Interviewer: Let's start with the protein being bound. It is a MoaF-like domain-containing protein from an archaeon.
Target sequence: MRDFVGTTFEHEWTEGAYTGVIYRVEFISDTMLRWTGIAGFAKGRSDIQKYTLQKINDTISQFSWLANDGLSVIITYNFVTMRSFGVISTKTEQHVLRGSLRKLNSQ
The binder is an 86-residue helical minibinder.
Starting sequence: NRAVRDVDRILAKKLSRRERREFKRLRRELLRKLGKAKSDTEFERLLIRYNAKEAKYLKKGGVPASKMRKYQEYIREEGQRLRAQN

Predicted complex (target, then binder):
């Protein structure tokens, strides 16, 4: 069972090309997530994204997808430290990112 | 614009004149390209690319994350306005 499924996180990128950008990330299932830009240059953007899950261990999972616009996205969350690591690539650029998470409770 | 003035004032404390000039050049170039973007994809890719180029200046200048986010929001809004005019 995936503990993070049905959970929403606030995810801020703190290093790299997306520094300052904040997303709300909802894990709908182990194959679908919704991201919503809530601050920074992504503010106001949203999508539902099919992703591939790789469970690294009980506390670390990696999520990857290929966006319609050709971005390759690989993101790793550590659900104990609440830290993230990402690589976002185009045909000509690669951006290495680090960030932080905050769990958002429904109550 | 206040978001731009806040960032420029903070950067002036730690960046050299040459570095500040380059940061402002990047802003002008980005806004020009955003205004001419032919697609939403091109527009978004420009934002990512230039934020990557600007990151070293913002980090060296010690720009607080809140000011950085407001600056980024302004750049998107202004880019959208310029694009609608073309």
């Amino acid at each position: 069972m995936r503990d993070f499924v049905g959970t929403t996180f606030e995810h801020e990128w703190t290093e790299g090309a997306y520094t300052g950008v904040i997303y709300r990330v909802e894990f709908i299932s182990d194959t679908m997530l919704r991201w919503t830009g809530i601050a920074g240059f992504a503010k106001g953007r949203s999508d539902i994204q099919k992703y591939t899950l790789q469970k690294i261990n009980d506390t670390i999972s990696q999520f990857s997808w290929l966006a319609n616009d050709g971005l390759s996205v690989i993101i790793t969350y550590n659900f104990v430290t609440m830290r993230s690591f990402g690589v976002i690539s185009t045909k000509t650029e690669q951006h290495v990112l680090r960030g932080s998470l905050r769990k958002l409770n429904s109550q | 614009n206040r978001a731009v003035r806040d960032v420029d004032r903070i950067l002036a404390k730690k960046l050299s004149r040459r570095e500040r000039r380059e940061f402002k050049r990047l802003r002008r170039e980005l806004l020009r390209k955003l205004g001419k973007a032919k697609s939403d994809t091109e527009f978004e890719r420009l934002l990512i690319r230039y934020n990557a180029k600007e990151a070293k200046y913002l980090k060296k200048g010690g720009v607080p994350a809140s000011k950085m986010r407001k600056y980024q929001e302004y750049i998107r809004e202004e880019g959208q306005r310029l694009r609608a005019q073309n």
How does it sit?

Designer: It lays helices 3 and 4 across strands and loops of the target. On helix 3, E44 pairs with the target's R45, the binder's own R45 H-bonds to the backbone of the target's D69, and R49 pairs with E93. L47, I48, N51 and A52 pack around A17, Y18 and F41. On helix 4, R69 reaches E12, while Q72, E73 and R76 H-bond to the backbone of the loop around G40 and F41. Everything here is computed: a structure prediction model supplies the poses, and its rating of each interface supplies the outcomes. Nothing is measured.

Interviewer: The first mutant carries two substitutions, L to F at position 47 and R to V at position 69. Would ordering it give me a better binder than I have now?

Designer: L47 packs on the target's F41. R69 forms a salt bridge with E12 and lies against G20, I22, A39 and G40. The prediction is no, a far worse binder, so the parent stays. The model finds no trustworthy placement, leaving no new contacts to read. Valine cannot pair with E12, which may contribute, but the two substitutions are not separated.

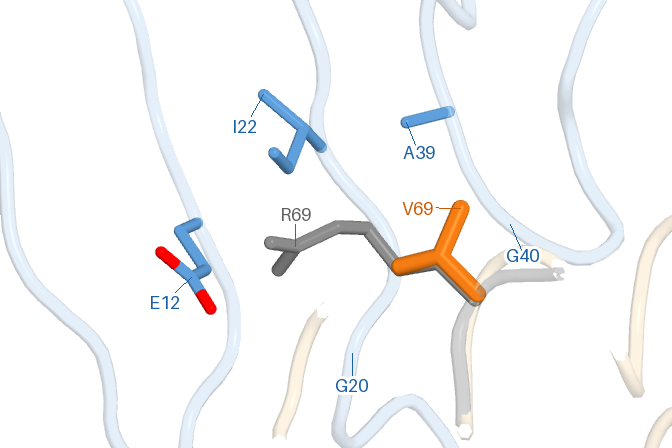
R to V at position 69, laid onto the earlier design's pose, near target residues E12, G20, I22, A39 and G40; old side chain gray, new one orange, target blue. Throughout, dashed lines are the polar contacts of just the one model drawn; the text counts only contacts that most of the models share.

Interviewer: Next, R to W at position 76. What is the expected outcome relative to the parent?

Designer: R76 H-bonds to the backbone of the target's F41 and packs on the target's R45, a neighbor of like charge. Binding is likely much impaired, and the parent is unchanged. W76 packs on F41 but loses the H-bond, and nearby contacts from E44, N51 and A52 thin out. The probable reason is that the bulky ring doesn't replace arginine's polar contact.

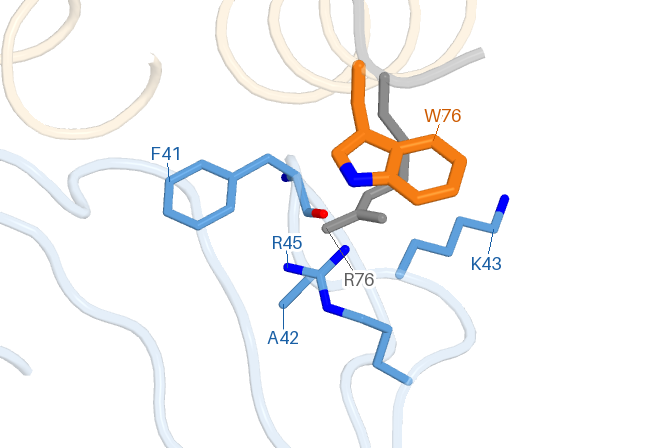
R to W at position 76, with target residues F41, A42, K43 and R45.

Interviewer: Now a double mutant: R to E at position 45 and I to Y at position 48. True or false: this changes binding very little?

Designer: The binder's R45 H-bonds to the backbone of D69 and packs on T90. I48 packs on Y18, F41 and H95. The statement is predicted false; binding deteriorates badly, and the parent stays. E45 now sits near D69, a like charge. Y48 touches Y18, F41 and L71, and its backbone H-bonds to Y18. Meanwhile L47 loses F41 and R49 loses its salt bridge with E93. Tyrosine's extra size may disturb these neighbors, though the pair can't tell us which substitution matters.

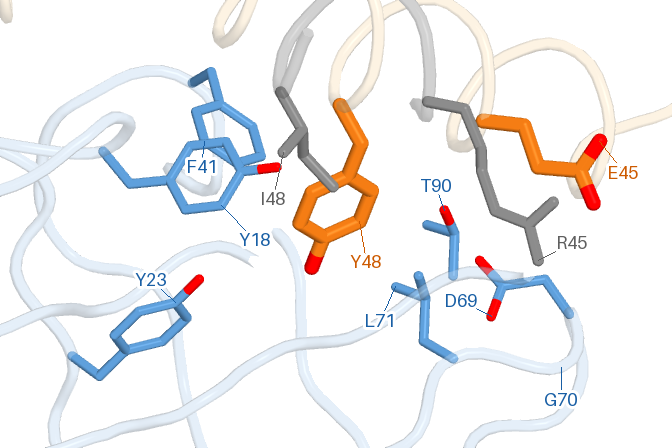
R to E at position 45 and I to Y at position 48, with target residues Y18, Y23, F41, D69, G70, L71 and T90.

Interviewer: A to P at position 3 together with E to Y at position 44. Would that cost the binder some of its binding?

Designer: A3, on helix 1, has no steady contact with the target. E44 packs on the target's R45 and forms a salt bridge with it. The prediction is that it costs nothing: binding improves, and this double mutant becomes the parent. P3 still touches nothing. Y44 gives up the salt bridge but keeps packing on R45, and R76 gains an H-bond to the backbone of K43. An aromatic ring can pack well against an arginine side chain, which may help, but the gain belongs to the pair.

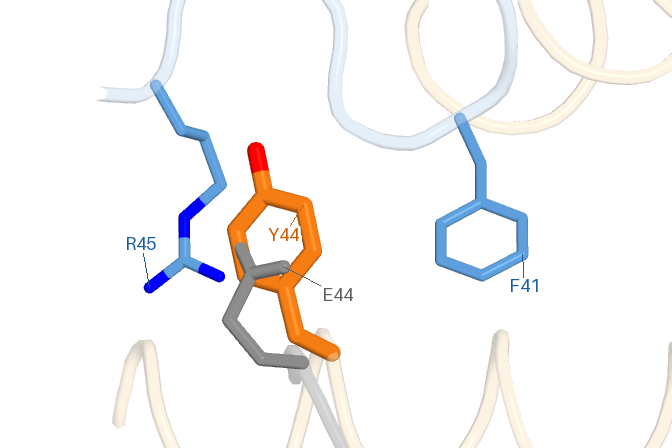
E to Y at position 44, with target residues F41 and R45.

Interviewer: From that parent, Y to D at position 44 and R to L at position 69. Does this impair binding?

Designer: Y44 packs on the target's R45, and R69 holds its salt bridge with E12 plus packing on G20, I22, A39 and G40. Yes, binding is predicted to be severely impaired, and the parent stays. No reliable pose emerges. Leucine is greasy but uncharged, so it leaves E12 without its partner; that is a plausible part of the loss, with position 44 changed as well.

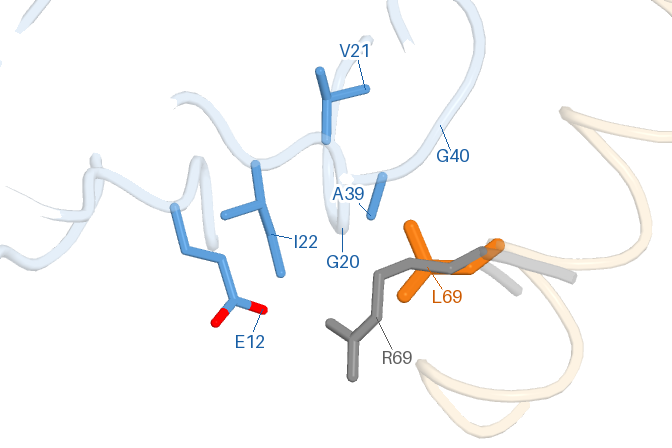
R to L at position 69, with target residues E12, G20, V21, I22, A39 and G40.

Interviewer: E to P at position 73, alone. A better binder than the parent?

Designer: E73 H-bonds to the backbone of G40 and packs on G40 and K43. The model expects a far worse binder, so the parent is kept. Again it can't place the mutant with confidence. Proline's side chain cannot form an H-bond and carries no charge to suit K43, which probably matters here.

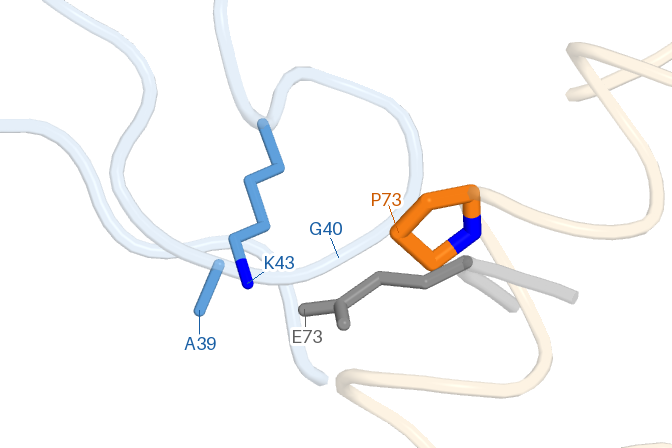
E to P at position 73, with target residues A39, G40 and K43.

Interviewer: Then Q to Y at position 72 with E to D at position 73. What is expected against the parent?

Designer: Q72 H-bonds to the backbone of T19 and F41 and packs on G40 and F41; E73 works on G40 and K43 as before. Binding is likely much impaired, and the parent remains. There is no dependable pose to interpret. Aspartate keeps the negative charge but is shorter, and tyrosine is much bulkier than glutamine. Either could be at fault.

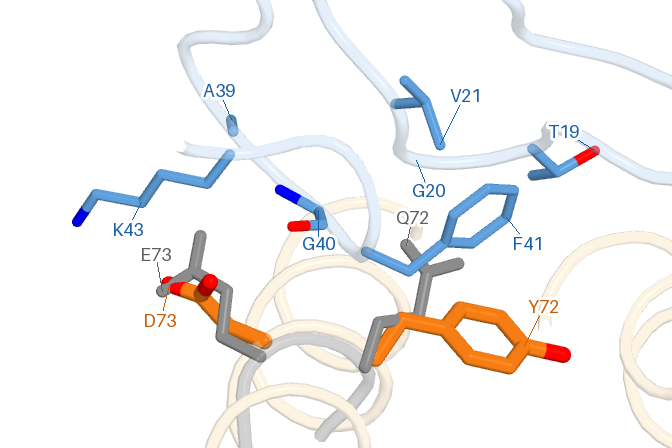
Q to Y at position 72 and E to D at position 73, with target residues T19, G20, V21, A39, G40, F41 and K43.

Interviewer: R to Q at position 49 and R to A at position 69. True or false: binding hardly changes?

Designer: R49 packs on E93 and forms a salt bridge with it; R69 does the same with E12, and also lines G20, I22, A39 and G40. False, by the prediction: binding deteriorates, and the parent stays. Q49 keeps an H-bond to E93, while A69 only grazes G20, A39 and G40. E73 gains a salt bridge with K43, which evidently doesn't compensate. Losing two positive charges opposite acidic residues is the likely cause, without a split between them.

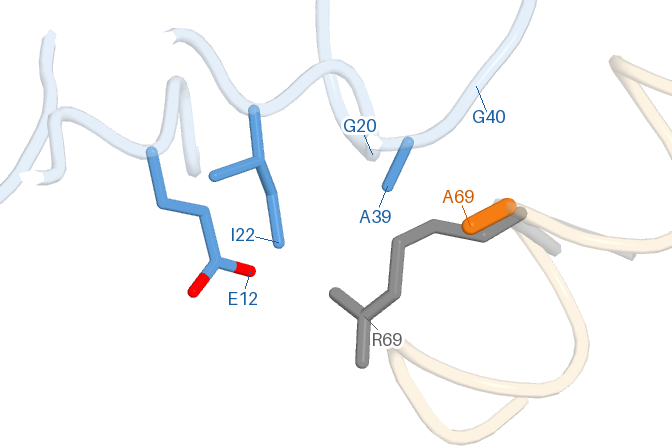
R to A at position 69, with target residues E12, G20, I22, A39 and G40.

Interviewer: E to W at position 73. Does that cost some binding?

Designer: E73 offers the G40 backbone an H-bond and packs on G40 and K43. True, as predicted: much of the binding is lost, and the parent is unchanged. The model commits to no clear pose. Tryptophan is large and lacks the negative charge that suits K43, a likely reason for the loss.

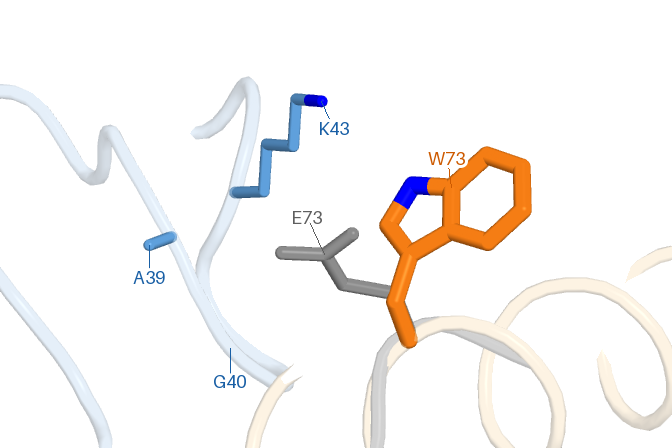
E to W at position 73, laid onto the earlier design's pose, near target residues A39, G40 and K43.

Interviewer: A to V at position 55. Does it impair binding?

Designer: A55 has no steady contact with the target. No; binding is predicted to improve, and this mutant becomes the parent. V55 packs on T19. Elsewhere, K59 gains an H-bond to the backbone of T14 and E73 a salt bridge with K43, while R69 loses G40 and Q72 loses its H-bond to F41. Valine's larger nonpolar side chain probably fills space that alanine leaves empty.

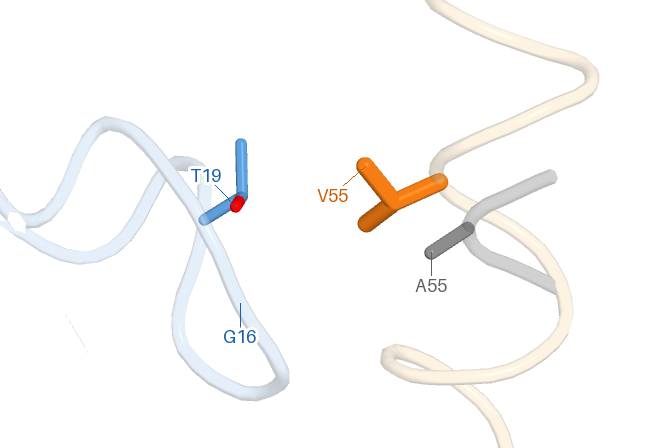
A to V at position 55, with target residues G16 and T19.

Interviewer: I to P at position 48, in the middle of helix 3. Would I get a better binder?

Designer: I48 packs on Y18, F41 and H95. Yes, a better binder is predicted, and it becomes the parent. P48 packs on A17, Y18 and F41, giving up H95. Proline usually disfavors the middle of a helix, so this is surprising. The contacts only swap one neighbor for another and don't really explain the gain.

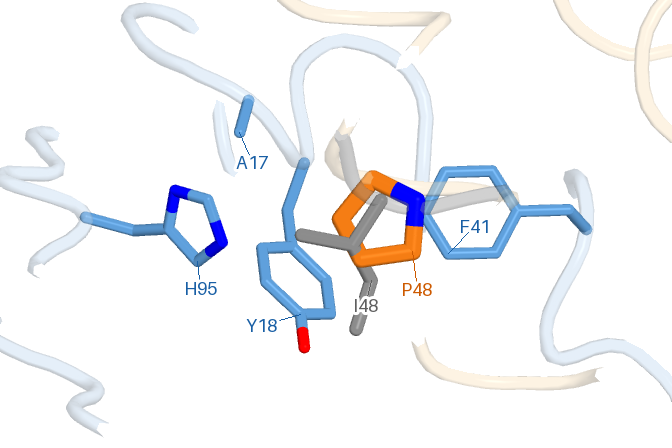
I to P at position 48, with target residues A17, Y18, F41 and H95.

Interviewer: Q to R at position 72. What is the expected outcome?

Designer: Q72 H-bonds to the backbone of T19 and packs on G40 and F41. Binding is likely impaired relative to the parent, which stays. R72 keeps the T19 H-bond and G40 but loses F41. N51 and E73 also lose backbone H-bonds, to T19 and G40. A longer, charged side chain probably suits this close-packed spot less well.

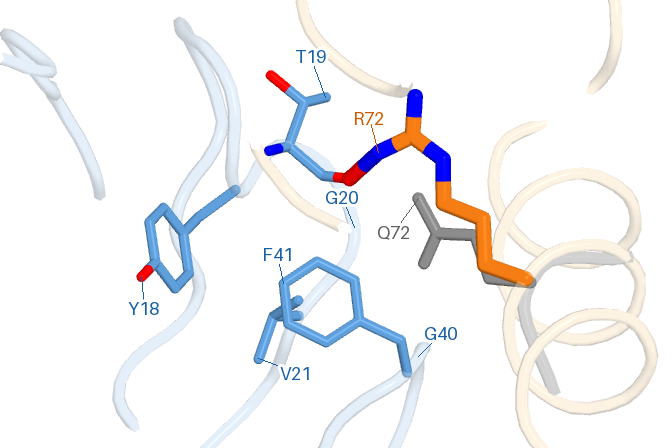
Q to R at position 72, with target residues Y18, T19, G20, V21, G40 and F41.

Interviewer: Same position, Q to F. True or false: binding changes very little?

Designer: The old contacts are the same: T19, G40 and F41. True, the model predicts; the mutant is about level, and the parent is kept. F72 touches those three only lightly. P48 picks up H95, while N51, V55 and M68 lose contacts with T19. On contacts alone I would expect worse, so the tie isn't well explained.

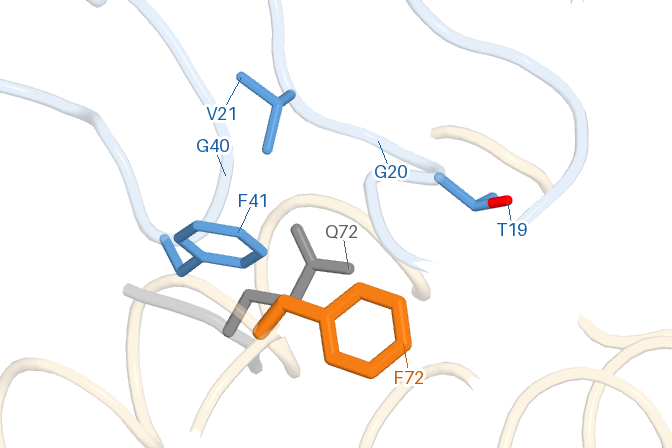
Q to F at position 72, with target residues T19, G20, V21, G40 and F41.

Interviewer: Y to P at position 44 and E to R at position 73. Does this lose binding?

Designer: Y44 packs on the target's R45. E73 H-bonds to the backbone of G40, packs on G40 and K43, and pairs with K43. True: a large loss is predicted, and the parent stays. The whole pose shifts. P44 only brushes Y18, D69 and L71, and R73 now faces K43, positive against positive. That repulsion is a likely contributor, though position 44 changes too.

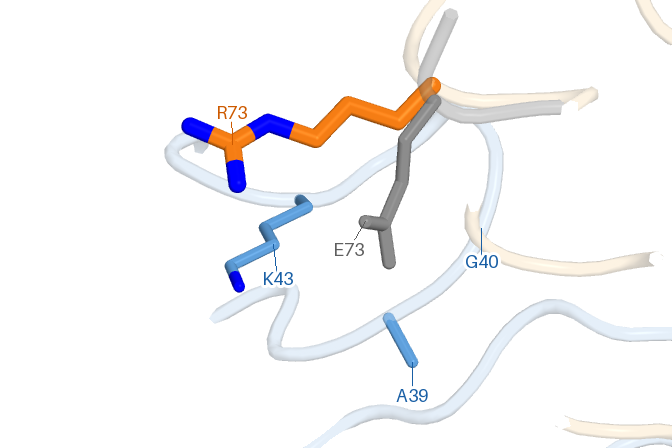
E to R at position 73, with target residues A39, G40 and K43.

Interviewer: A to F at position 52. Is binding impaired?

Designer: A52 packs on A17. No; binding is predicted to be left intact, about equal to the parent, which is retained. F52 still packs on A17 and gains no other partner, so the extra bulk seems to be tolerated without being useful.

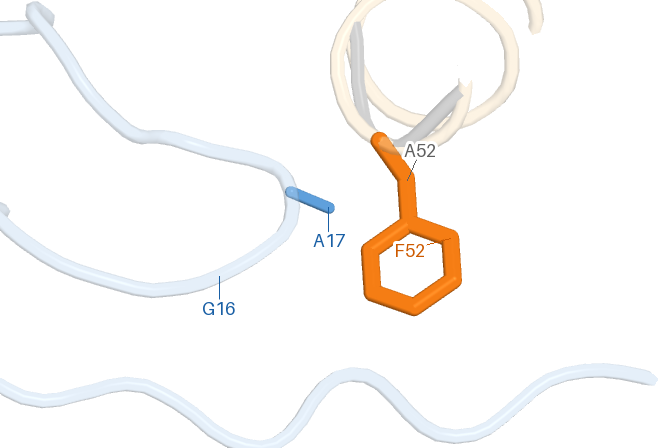
A to F at position 52, with target residues G16 and A17.

Interviewer: T to R at position 41. Better than what I have?

Designer: T41 just grazes D69. No, an equivalent binder is predicted, and the parent stays. R41 does H-bond to the backbone of D69, but one added polar contact at this spot apparently brings little.

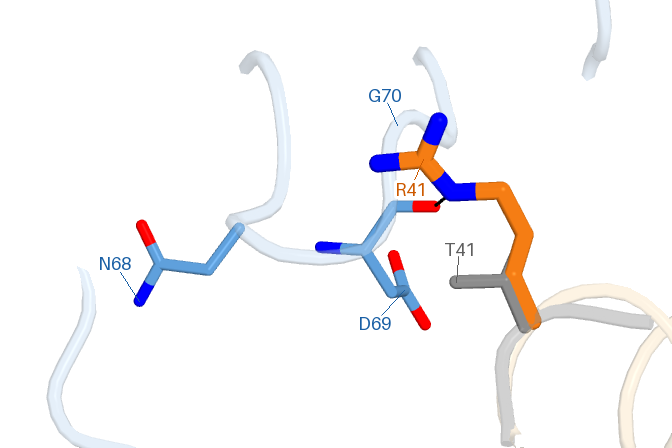
T to R at position 41, with target residues N68, D69 and G70.

Interviewer: And R to E at position 45, this time alone?

Designer: The binder's R45 H-bonds to the backbone of D69 and packs on T90. Binding is likely comparable to the parent, which is kept. E45 holds T90 but drops the H-bond, so that bond seems dispensable in this background.

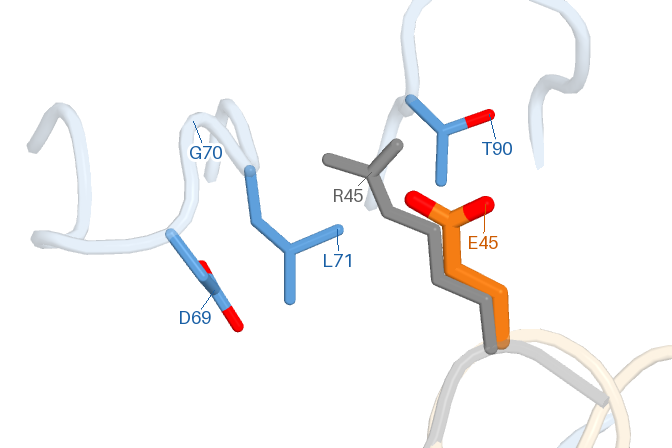
R to E at position 45, with target residues D69, G70, L71 and T90.

Interviewer: So where does the design end up?

Designer: The best design is the I to P mutant at position 48, which also carries P3, Y44 and V55. It is predicted to bind far better than the start, with a confident modelled interface.
Final sequence: NRPVRDVDRILAKKLSRRERREFKRLRRELLRKLGKAKSDTEFYRLLPRYNAKEVKYLKKGGVPASKMRKYQEYIREEGQRLRAQN

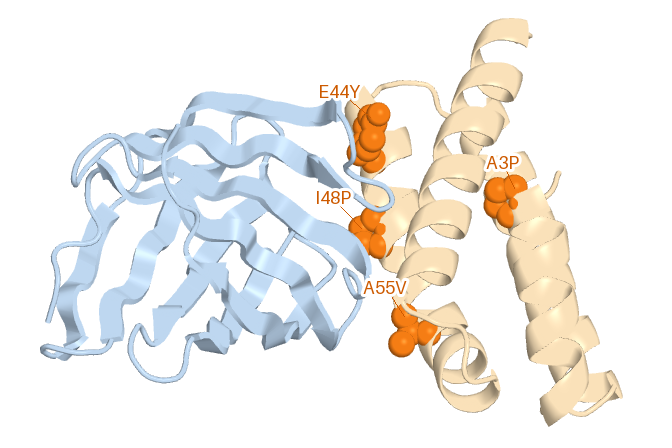
The whole final complex, target pale blue and binder pale orange, with the side chains that differ from the start as orange spheres.

Interviewer: What does this target want from a binder?

Designer: The predictions favor a negative side chain at position 73, long enough to reach the G40 backbone and K43. Proline and tryptophan each fail there alone; arginine and aspartate fail only in company. They favor arginine at 76 for the F41 backbone. At 69, arginine opposite E12 looks important, since valine, leucine and alanine all accompany losses, but never alone. Arginine at 49 suits E93, with the same doubt.

Around A17, Y18, T19 and F41, the predictions favor compact nonpolar side chains: valine at 55 and, unexpectedly, proline at 48. Tyrosine at 48 appears only in a losing pair. At 72, glutamine or phenylalanine serves, while arginine does not. At 44, tyrosine against the target's R45 comes with a gain, though shared with position 3. Positions 41, 45 and 52 look forgiving in the later designs. Above all, avoid putting a positive charge beside K43 or giving up the polar contacts to the G40 and F41 loop.